# Substitutions in a minibinder against the RimO TRAM domain

The target was the TRAM domain of ribosomal protein uS12 methylthiotransferase RimO from Alkalilimnicola ehrlichii.

Target sequence: ARRVGTECTVLLDAVDGDAAVGRSQLEAPEVDGVIHLRGAEGCAPGQWVPARLEDADEHDLYGRVL

Starting binder sequence: MSEEEREEARKEAVDRLFAAFMKAQAPLILRRARERGISSAFEEAEEEFRRFMRRIAGFIDPQMRLIYRVRFRLFLSDVRRAIRRILAEEAQ

Computed backbone of the complex, before any changes:
Amino acid sequence: ARRVGTECTVLLDAVDGDAAVGRSQLEAPEVDGVIHLRGAEGCAPGQWVPARLEDADEHDLYGRVL
Amino acid sequence: MSEEEREEARKEAVDRLFAAFMKAQAPLILRRARERGISSAFEEAEEEFRRFMRRIAGFIDPQMRLIYRVRFRLFLSDVRRAIRRILAEEAQ
């Protein structure tokens, strides 16, 4: 499903500077892609962060930490 | 030079190479999108990224490899959104 323009909570798997990657708590069985985020300064792996989704490709989602 | 200083210098050098790679990609993607379509341009950008990563593979660990891919994917998202804006403006 297309979720661009929405907000969600993302569990961070990895963080480096302003960039991070994680997964959503939504529909795990039907959503295998990862969520790439900018604006992650100060965040750490294992954290749940609020994010706004800004783009998608065939597999993954892209956005920013709020 | 200590081993710690060598490691940091190596990381800085690879970061500079990555930044230069990224800076070169945006105009190439736009040109290729105009010539062959956006789908083809992104496929070619992914292939060029894979080649770049192979060239630096001996200088980075797996965590750095993951982060560079994340940064590259975010960059492609920026380019996609920029192209969408250009097309929307042209339609007005």

All structures and binding outcomes here were computed, and none came from a measurement.

## The helix 3 face against the target's strands

The first variant combined I67N and R73W, both on binder helix 3. Ile67 had rested against the target's Asp16. Arg73 had lain against target His36 and Tyr62, hydrogen-bonded to that tyrosine and formed salt bridges with Asp57 and Asp60. In the prediction, the double change seemed to hurt badly. No reliable bound arrangement emerged, and the starting sequence remained the working design. Removing a positive charge beside two aspartates was a plausible cause, but the substitutions could not be judged separately.

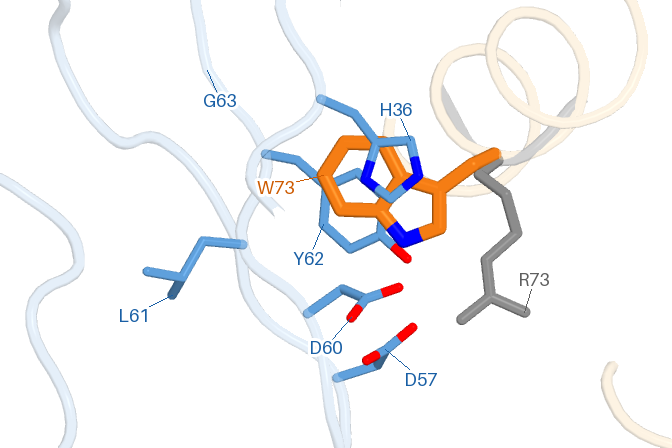
R73W overlaid on the earlier pose near target His36, Asp57, Asp60 and Tyr62, with the old side chain gray, the new one orange and target residues blue. These views use one predicted model apiece and draw its polar contacts as dashes; the text counts only contacts that most of the models share.

L74V shortened a binder leucine that had contacted target His36, Leu37 and Arg38, with a backbone hydrogen bond to Arg38. Predicted affinity fell steeply relative to the working design. The variant could not be placed on the target with confidence. Valine branches close to the backbone and is less comfortable in a helix, so it probably could not reproduce leucine's fit against this strand.

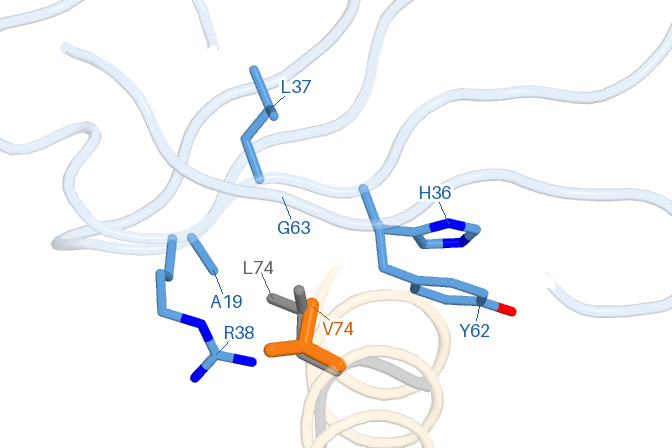
L74V overlaid on the earlier pose, beside target Ala19, His36, Leu37 and Arg38.

The next variant paired V70I with D78E. Binder Val70 had sat against target Val21 and His36, while binder Asp78 had formed a salt bridge with target Arg38. The computed verdict was a severely impaired binder, with no dependable pose. Each substitution kept the side chain's character and added just one carbon, which suggested that at least one site had little tolerance for extra size.

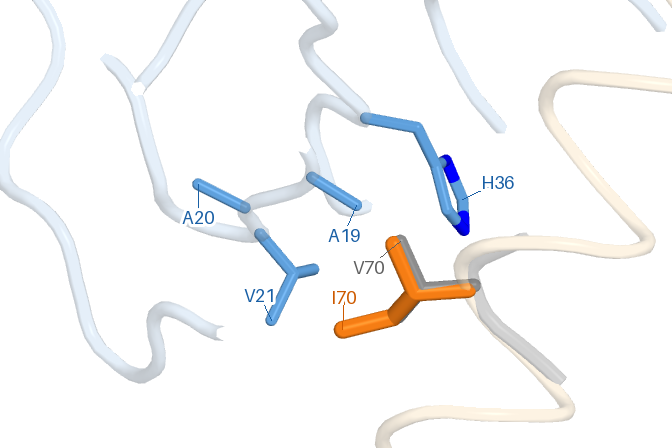
V70I superimposed on the earlier pose, with target Ala19, Ala20, Val21 and His36.

## Around the target's Arg38, Glu54 and Asp55

R81M replaced a binder arginine that had formed a salt bridge with target Glu54 and touched Asp55, while also lying near the target's positively charged Arg38. This variant's modelled grip was much tighter than before. Met81 packed against both Glu54 and Asp55. A long neutral side chain probably preserved the packing while relieving repulsion from Arg38, a benefit that apparently outweighed the lost salt bridge. R81M was carried into the working design.

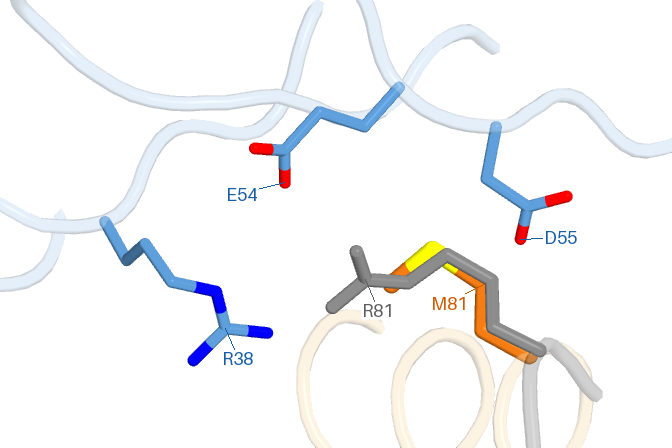
R81M with target Arg38, Glu54 and Asp55.

S77V altered a binder serine that had hydrogen-bonded to target Asp55 and nestled against Asp55 and Tyr62. The substitution was predicted to strongly disfavor complex formation. It left no trustworthy pose to inspect, but valine has no hydroxyl to offer the aspartate, and its branched bulk may have crowded this close approach. Ser77 stayed.

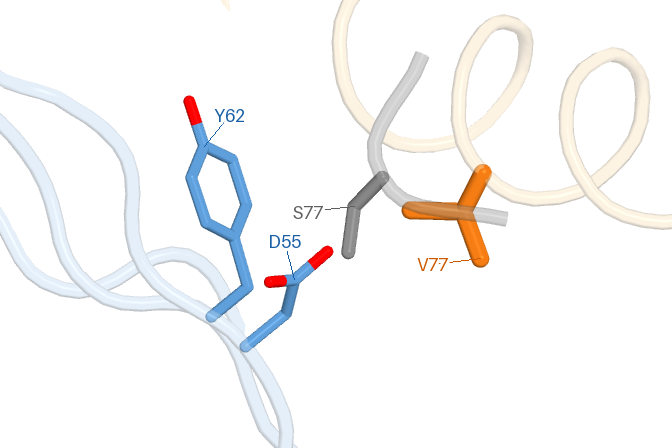
S77V with target Asp55 and Tyr62.

D78S and R80H came together. Binder Asp78 had paired with target Arg38, and binder Arg80 had both touched target Asp55 and formed a salt bridge with it. The change seemed to do great harm to predicted binding, and the binder's placement became uncertain. Serine is neutral and histidine mostly so, making the loss of charge pairing a likely explanation, although neither substitution's share was isolated.

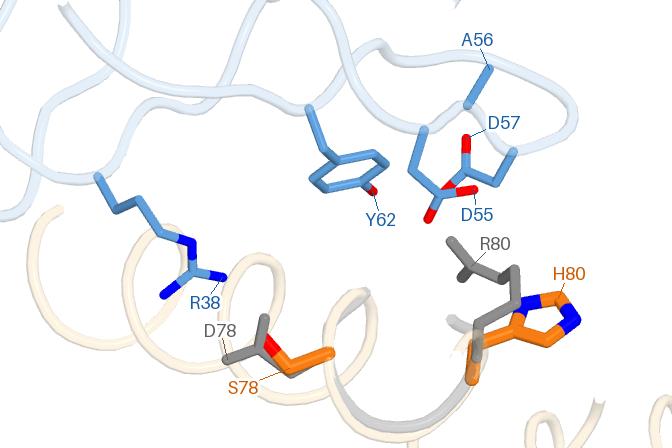
R80H and D78S overlaid on the earlier pose, near target Arg38, Asp55 and Asp57.

## The strands bearing the target's Asp16 and His36

I67R put a positive charge where binder Ile67 had touched target Asp16. Against the working design, computed affinity decreased. Arg67 still lay against Asp16 but formed no salt bridge with it. Elsewhere, binder Arg73 regained a hydrogen bond to target Tyr62, and binder Val70 lost contact with target His36. The substitution apparently gave up a hydrophobic side chain without gaining a useful charge pair.

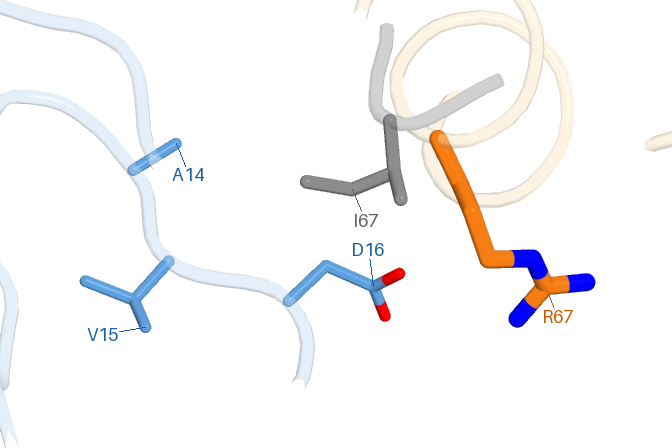
I67R beside target Ala14, Val15 and Asp16.

L74S changed the binder leucine that, in the working design, contacted target Ala19 as well as His36, Leu37 and Arg38, and kept its backbone hydrogen bond to Arg38. The prediction was a greatly impaired binder. No convincing complex formed in the model, probably because a small polar serine left bare the surface that leucine had covered.

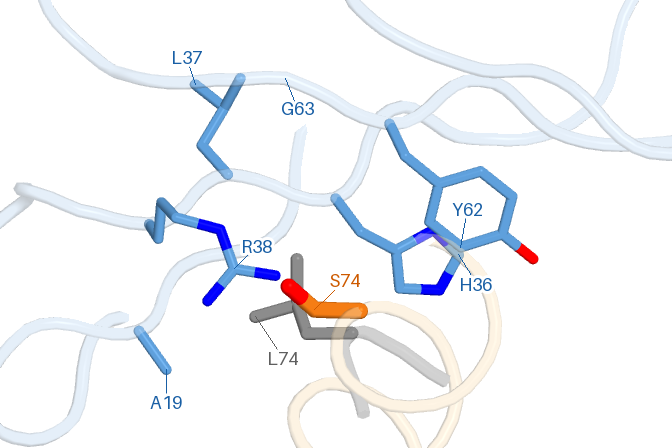
L74S laid over the earlier pose, with target Ala19, His36, Leu37 and Arg38.

L74Y placed an aromatic ring at that same site, alongside R80V, which replaced the binder arginine paired with target Asp55. The variant's expected hold on the target was far looser. Its contacts could not be assigned reliably. Tyrosine may have been too bulky for leucine's place, but valine could not keep the salt bridge either, so this result alone did not rule out an aromatic residue at position 74.

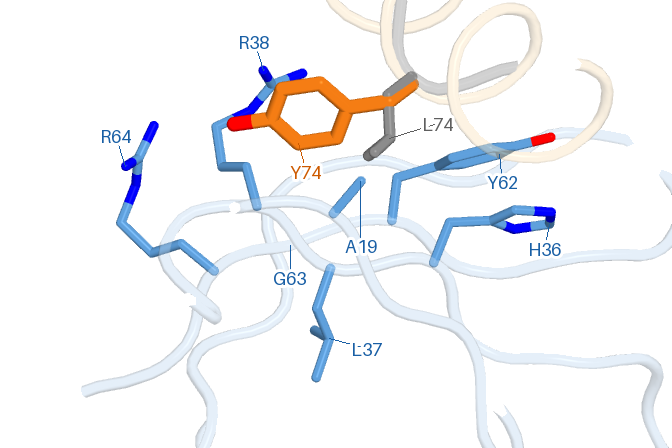
L74Y overlaid on the earlier pose, among target His36, Leu37, Arg38 and Tyr62.

I67V trimmed one carbon from the binder isoleucine next to target Asp16. According to the model, this likely disfavored complex formation by a wide margin. Val67 still touched Asp16, and binder Arg73 gained a hydrogen bond to target Tyr62, but binder Leu74 lost its packing against target Arg38. Shorter reach may have changed how the helix sat, though these modest contact changes did not fully explain so large a drop.

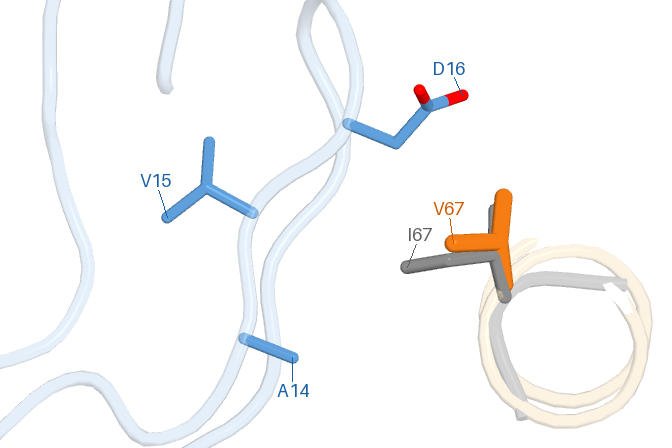
I67V beside target Ala14, Val15 and Asp16.

## Salt bridges along helix 3

R73T replaced the binder arginine that had stretched across target His36 and Tyr62 to pair with Asp57 and Asp60. The change seemed to hurt predicted binding severely, leaving no well-defined pose. Threonine presumably lacked both the length to lie along the rings and the charge to engage the aspartates. That reading also fitted the earlier variant containing R73W.

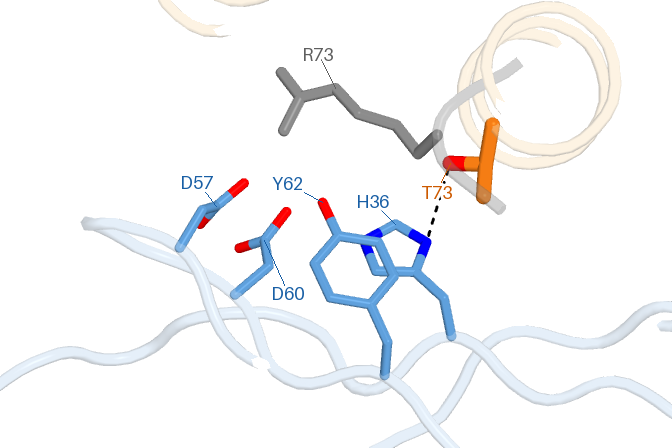
R73T with target His36, Asp57, Asp60 and Tyr62.

D78N exchanged the binder aspartate paired with target Arg38 for its neutral amide. Modelled affinity dropped sharply compared with the working design, and no bound position could be trusted. Because asparagine is nearly the same size and shape as aspartate, this single substitution pointed to the negative charge as the important feature. It also suggested that D78S could have been damaging by itself.

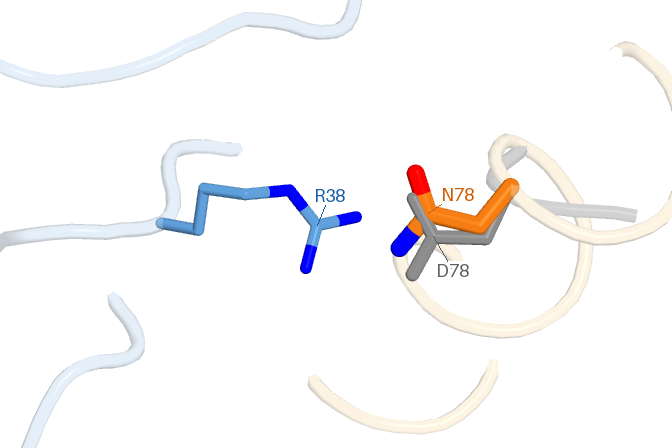
D78N superimposed on the earlier pose, next to target Arg38.

R71Y was combined with R80A. Binder Arg71 had formed salt bridges with target Asp16 and Asp18, hydrogen-bonded to the Asp16 backbone and touched Ala19, while binder Arg80 had paired with target Asp55. The computed verdict was a much poorer binder, without a credible docking arrangement. Losing positive charges opposite two acidic patches was the likely problem, although Arg71's own contribution remained unresolved.

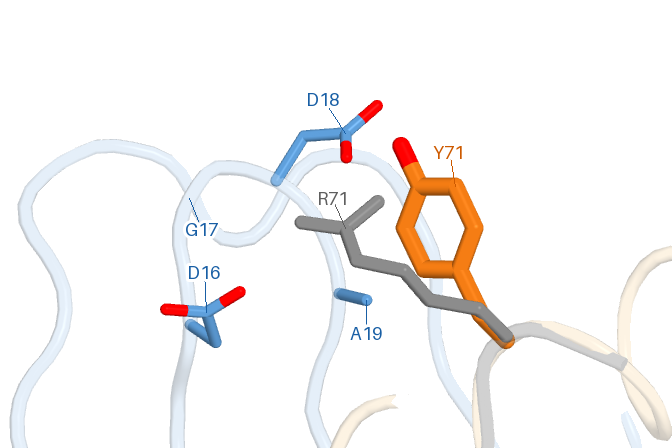
R71Y laid over the earlier pose, near target Asp16, Gly17, Asp18 and Ala19.

R84H changed another binder arginine that had formed a salt bridge with target Asp55. The predicted grip was looser than before. His84 made no consistent contact with the target, probably because it was too short and too weakly charged to engage Asp55. The working design still carried only R81M.

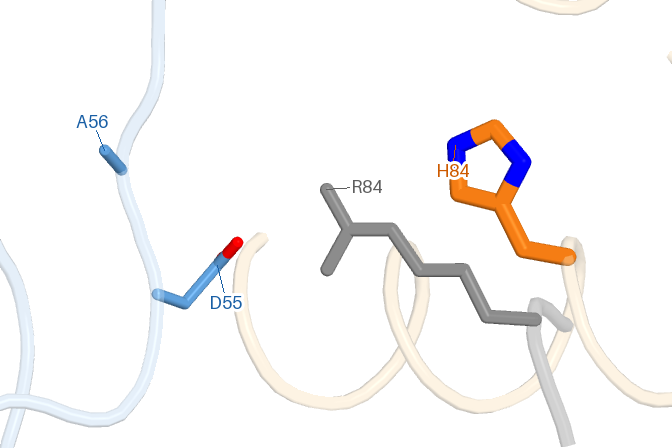
R84H with target Asp55 and Ala56.

## The patch around the target's Ala19 and Val21

I67M introduced an unbranched hydrophobic side chain where binder Ile67 had touched only target Asp16. The substitution was predicted to favor complex formation. Met67 kept that contact and also reached target Ala14, Val15 and Ala19. Length and nonpolar character together seemed to matter here, since the shorter valine and the long but charged arginine had both fared worse than isoleucine. I67M joined R81M in the working design.

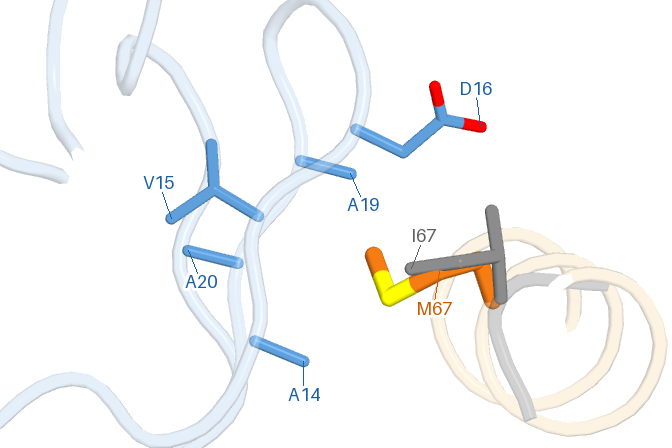
I67M with target Ala14, Val15, Asp16 and Ala19.

V70L enlarged the binder valine seated against target Val21 and His36. In the model, the change seemed to hurt a great deal, and the binder found no clear placement. Leucine may have been too large to let the helix sit closely. The earlier variant containing V70I was consistent with such a size limit, and Val70 was retained.

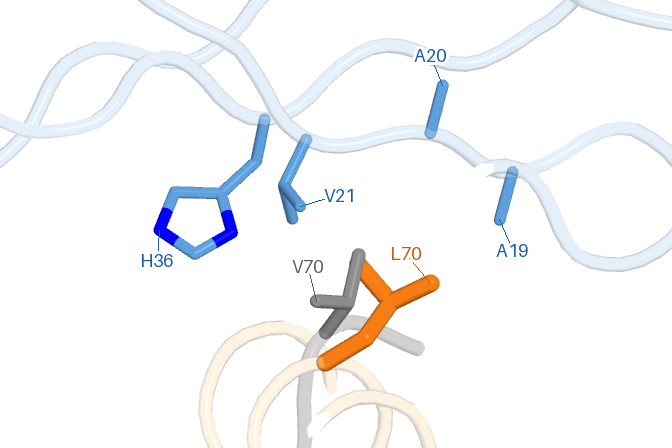
V70L with target Ala19, Ala20, Val21 and His36.

## The acidic stretch from the target's Asp55 to Asp60

R80N replaced the binder arginine salt-bridged to target Asp55, this time with no accompanying substitution. Expected affinity fell far below that of the working design. No reliable complex was obtained, presumably because a short neutral amide could not replace the charge pair. The histidine, valine and alanine tried at this position may therefore each have contributed to their variants' losses.

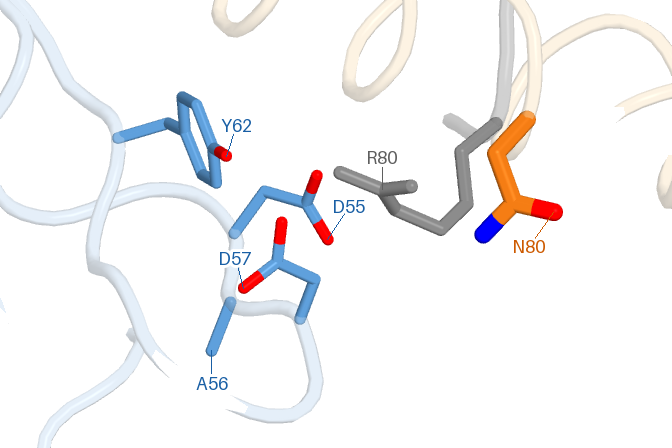
R80N overlaid on the earlier pose, near target Asp55, Ala56, Asp57 and Tyr62.

Y68L and R73K were made together. Binder Tyr68 had no persistent target contact, whereas binder Arg73 at this stage lay against target His36 and Tyr62 and paired with Asp60. The predicted verdict was an improved binder. Lys73 kept the packing on both rings and formed its salt bridge with target Asp57 instead, while Leu68 also made no lasting contact. Lysine probably fitted because it retained the long, positively charged side chain that threonine and tryptophan lacked. The gain could not be assigned to either substitution, and both were kept.

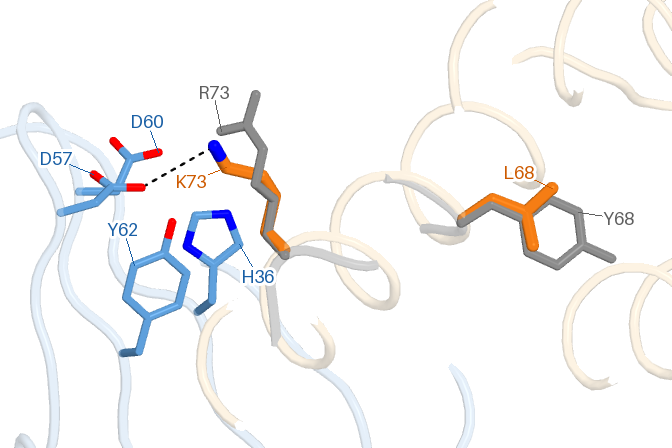
The R73K and Y68L variant, with target His36, Asp57, Asp60 and Tyr62.

## The interface as a whole

The best design overall carried I67M, Y68L, R73K and R81M, and was predicted to bind far better than the starting sequence. Its interface was modelled with confidence and ran along helix 3, with an additional salt bridge from Lys11 on binder helix 1 to target Asp16.

Final binder sequence: MSEEEREEARKEAVDRLFAAFMKAQAPLILRRARERGISSAFEEAEEEFRRFMRRIAGFIDPQMRLMLRVRFKLFLSDVRMAIRRILAEEAQ

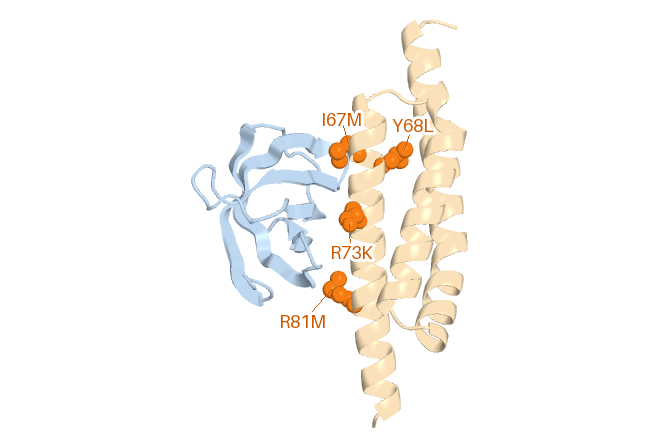
The whole final complex, with the target pale blue, the binder pale orange and the side chains that differ from the start as orange spheres.

For this target, the predictions favored a helix with closely fitted side chains against the strands. That meant a long nonpolar methionine at binder position 67, a compact valine at 70 against target Val21 and His36, and leucine at 74 over target His36 to Arg38. Position 77 was better served by a small serine, able to hydrogen-bond to target Asp55, than by valine.

Around that packing, the predictions favored charges matched to their local partners: lysine or arginine at binder position 73 near target Asp57 and Asp60, and arginines at 80 and 84 facing target Asp55. Binder Arg71 paired with target Asp16 and Asp18, though it was never changed alone. The target's Arg38 was the exception on this acidic surface, and near it the favored binder residues were a negative aspartate at 78 and a neutral methionine at 81.

The changes to avoid, as modelled, were shortening position 67 or 74, placing arginine at 67, enlarging 70 or 77, neutralizing 73, 78, 80 or 84, and putting a positive charge at 81 beside the target's Arg38.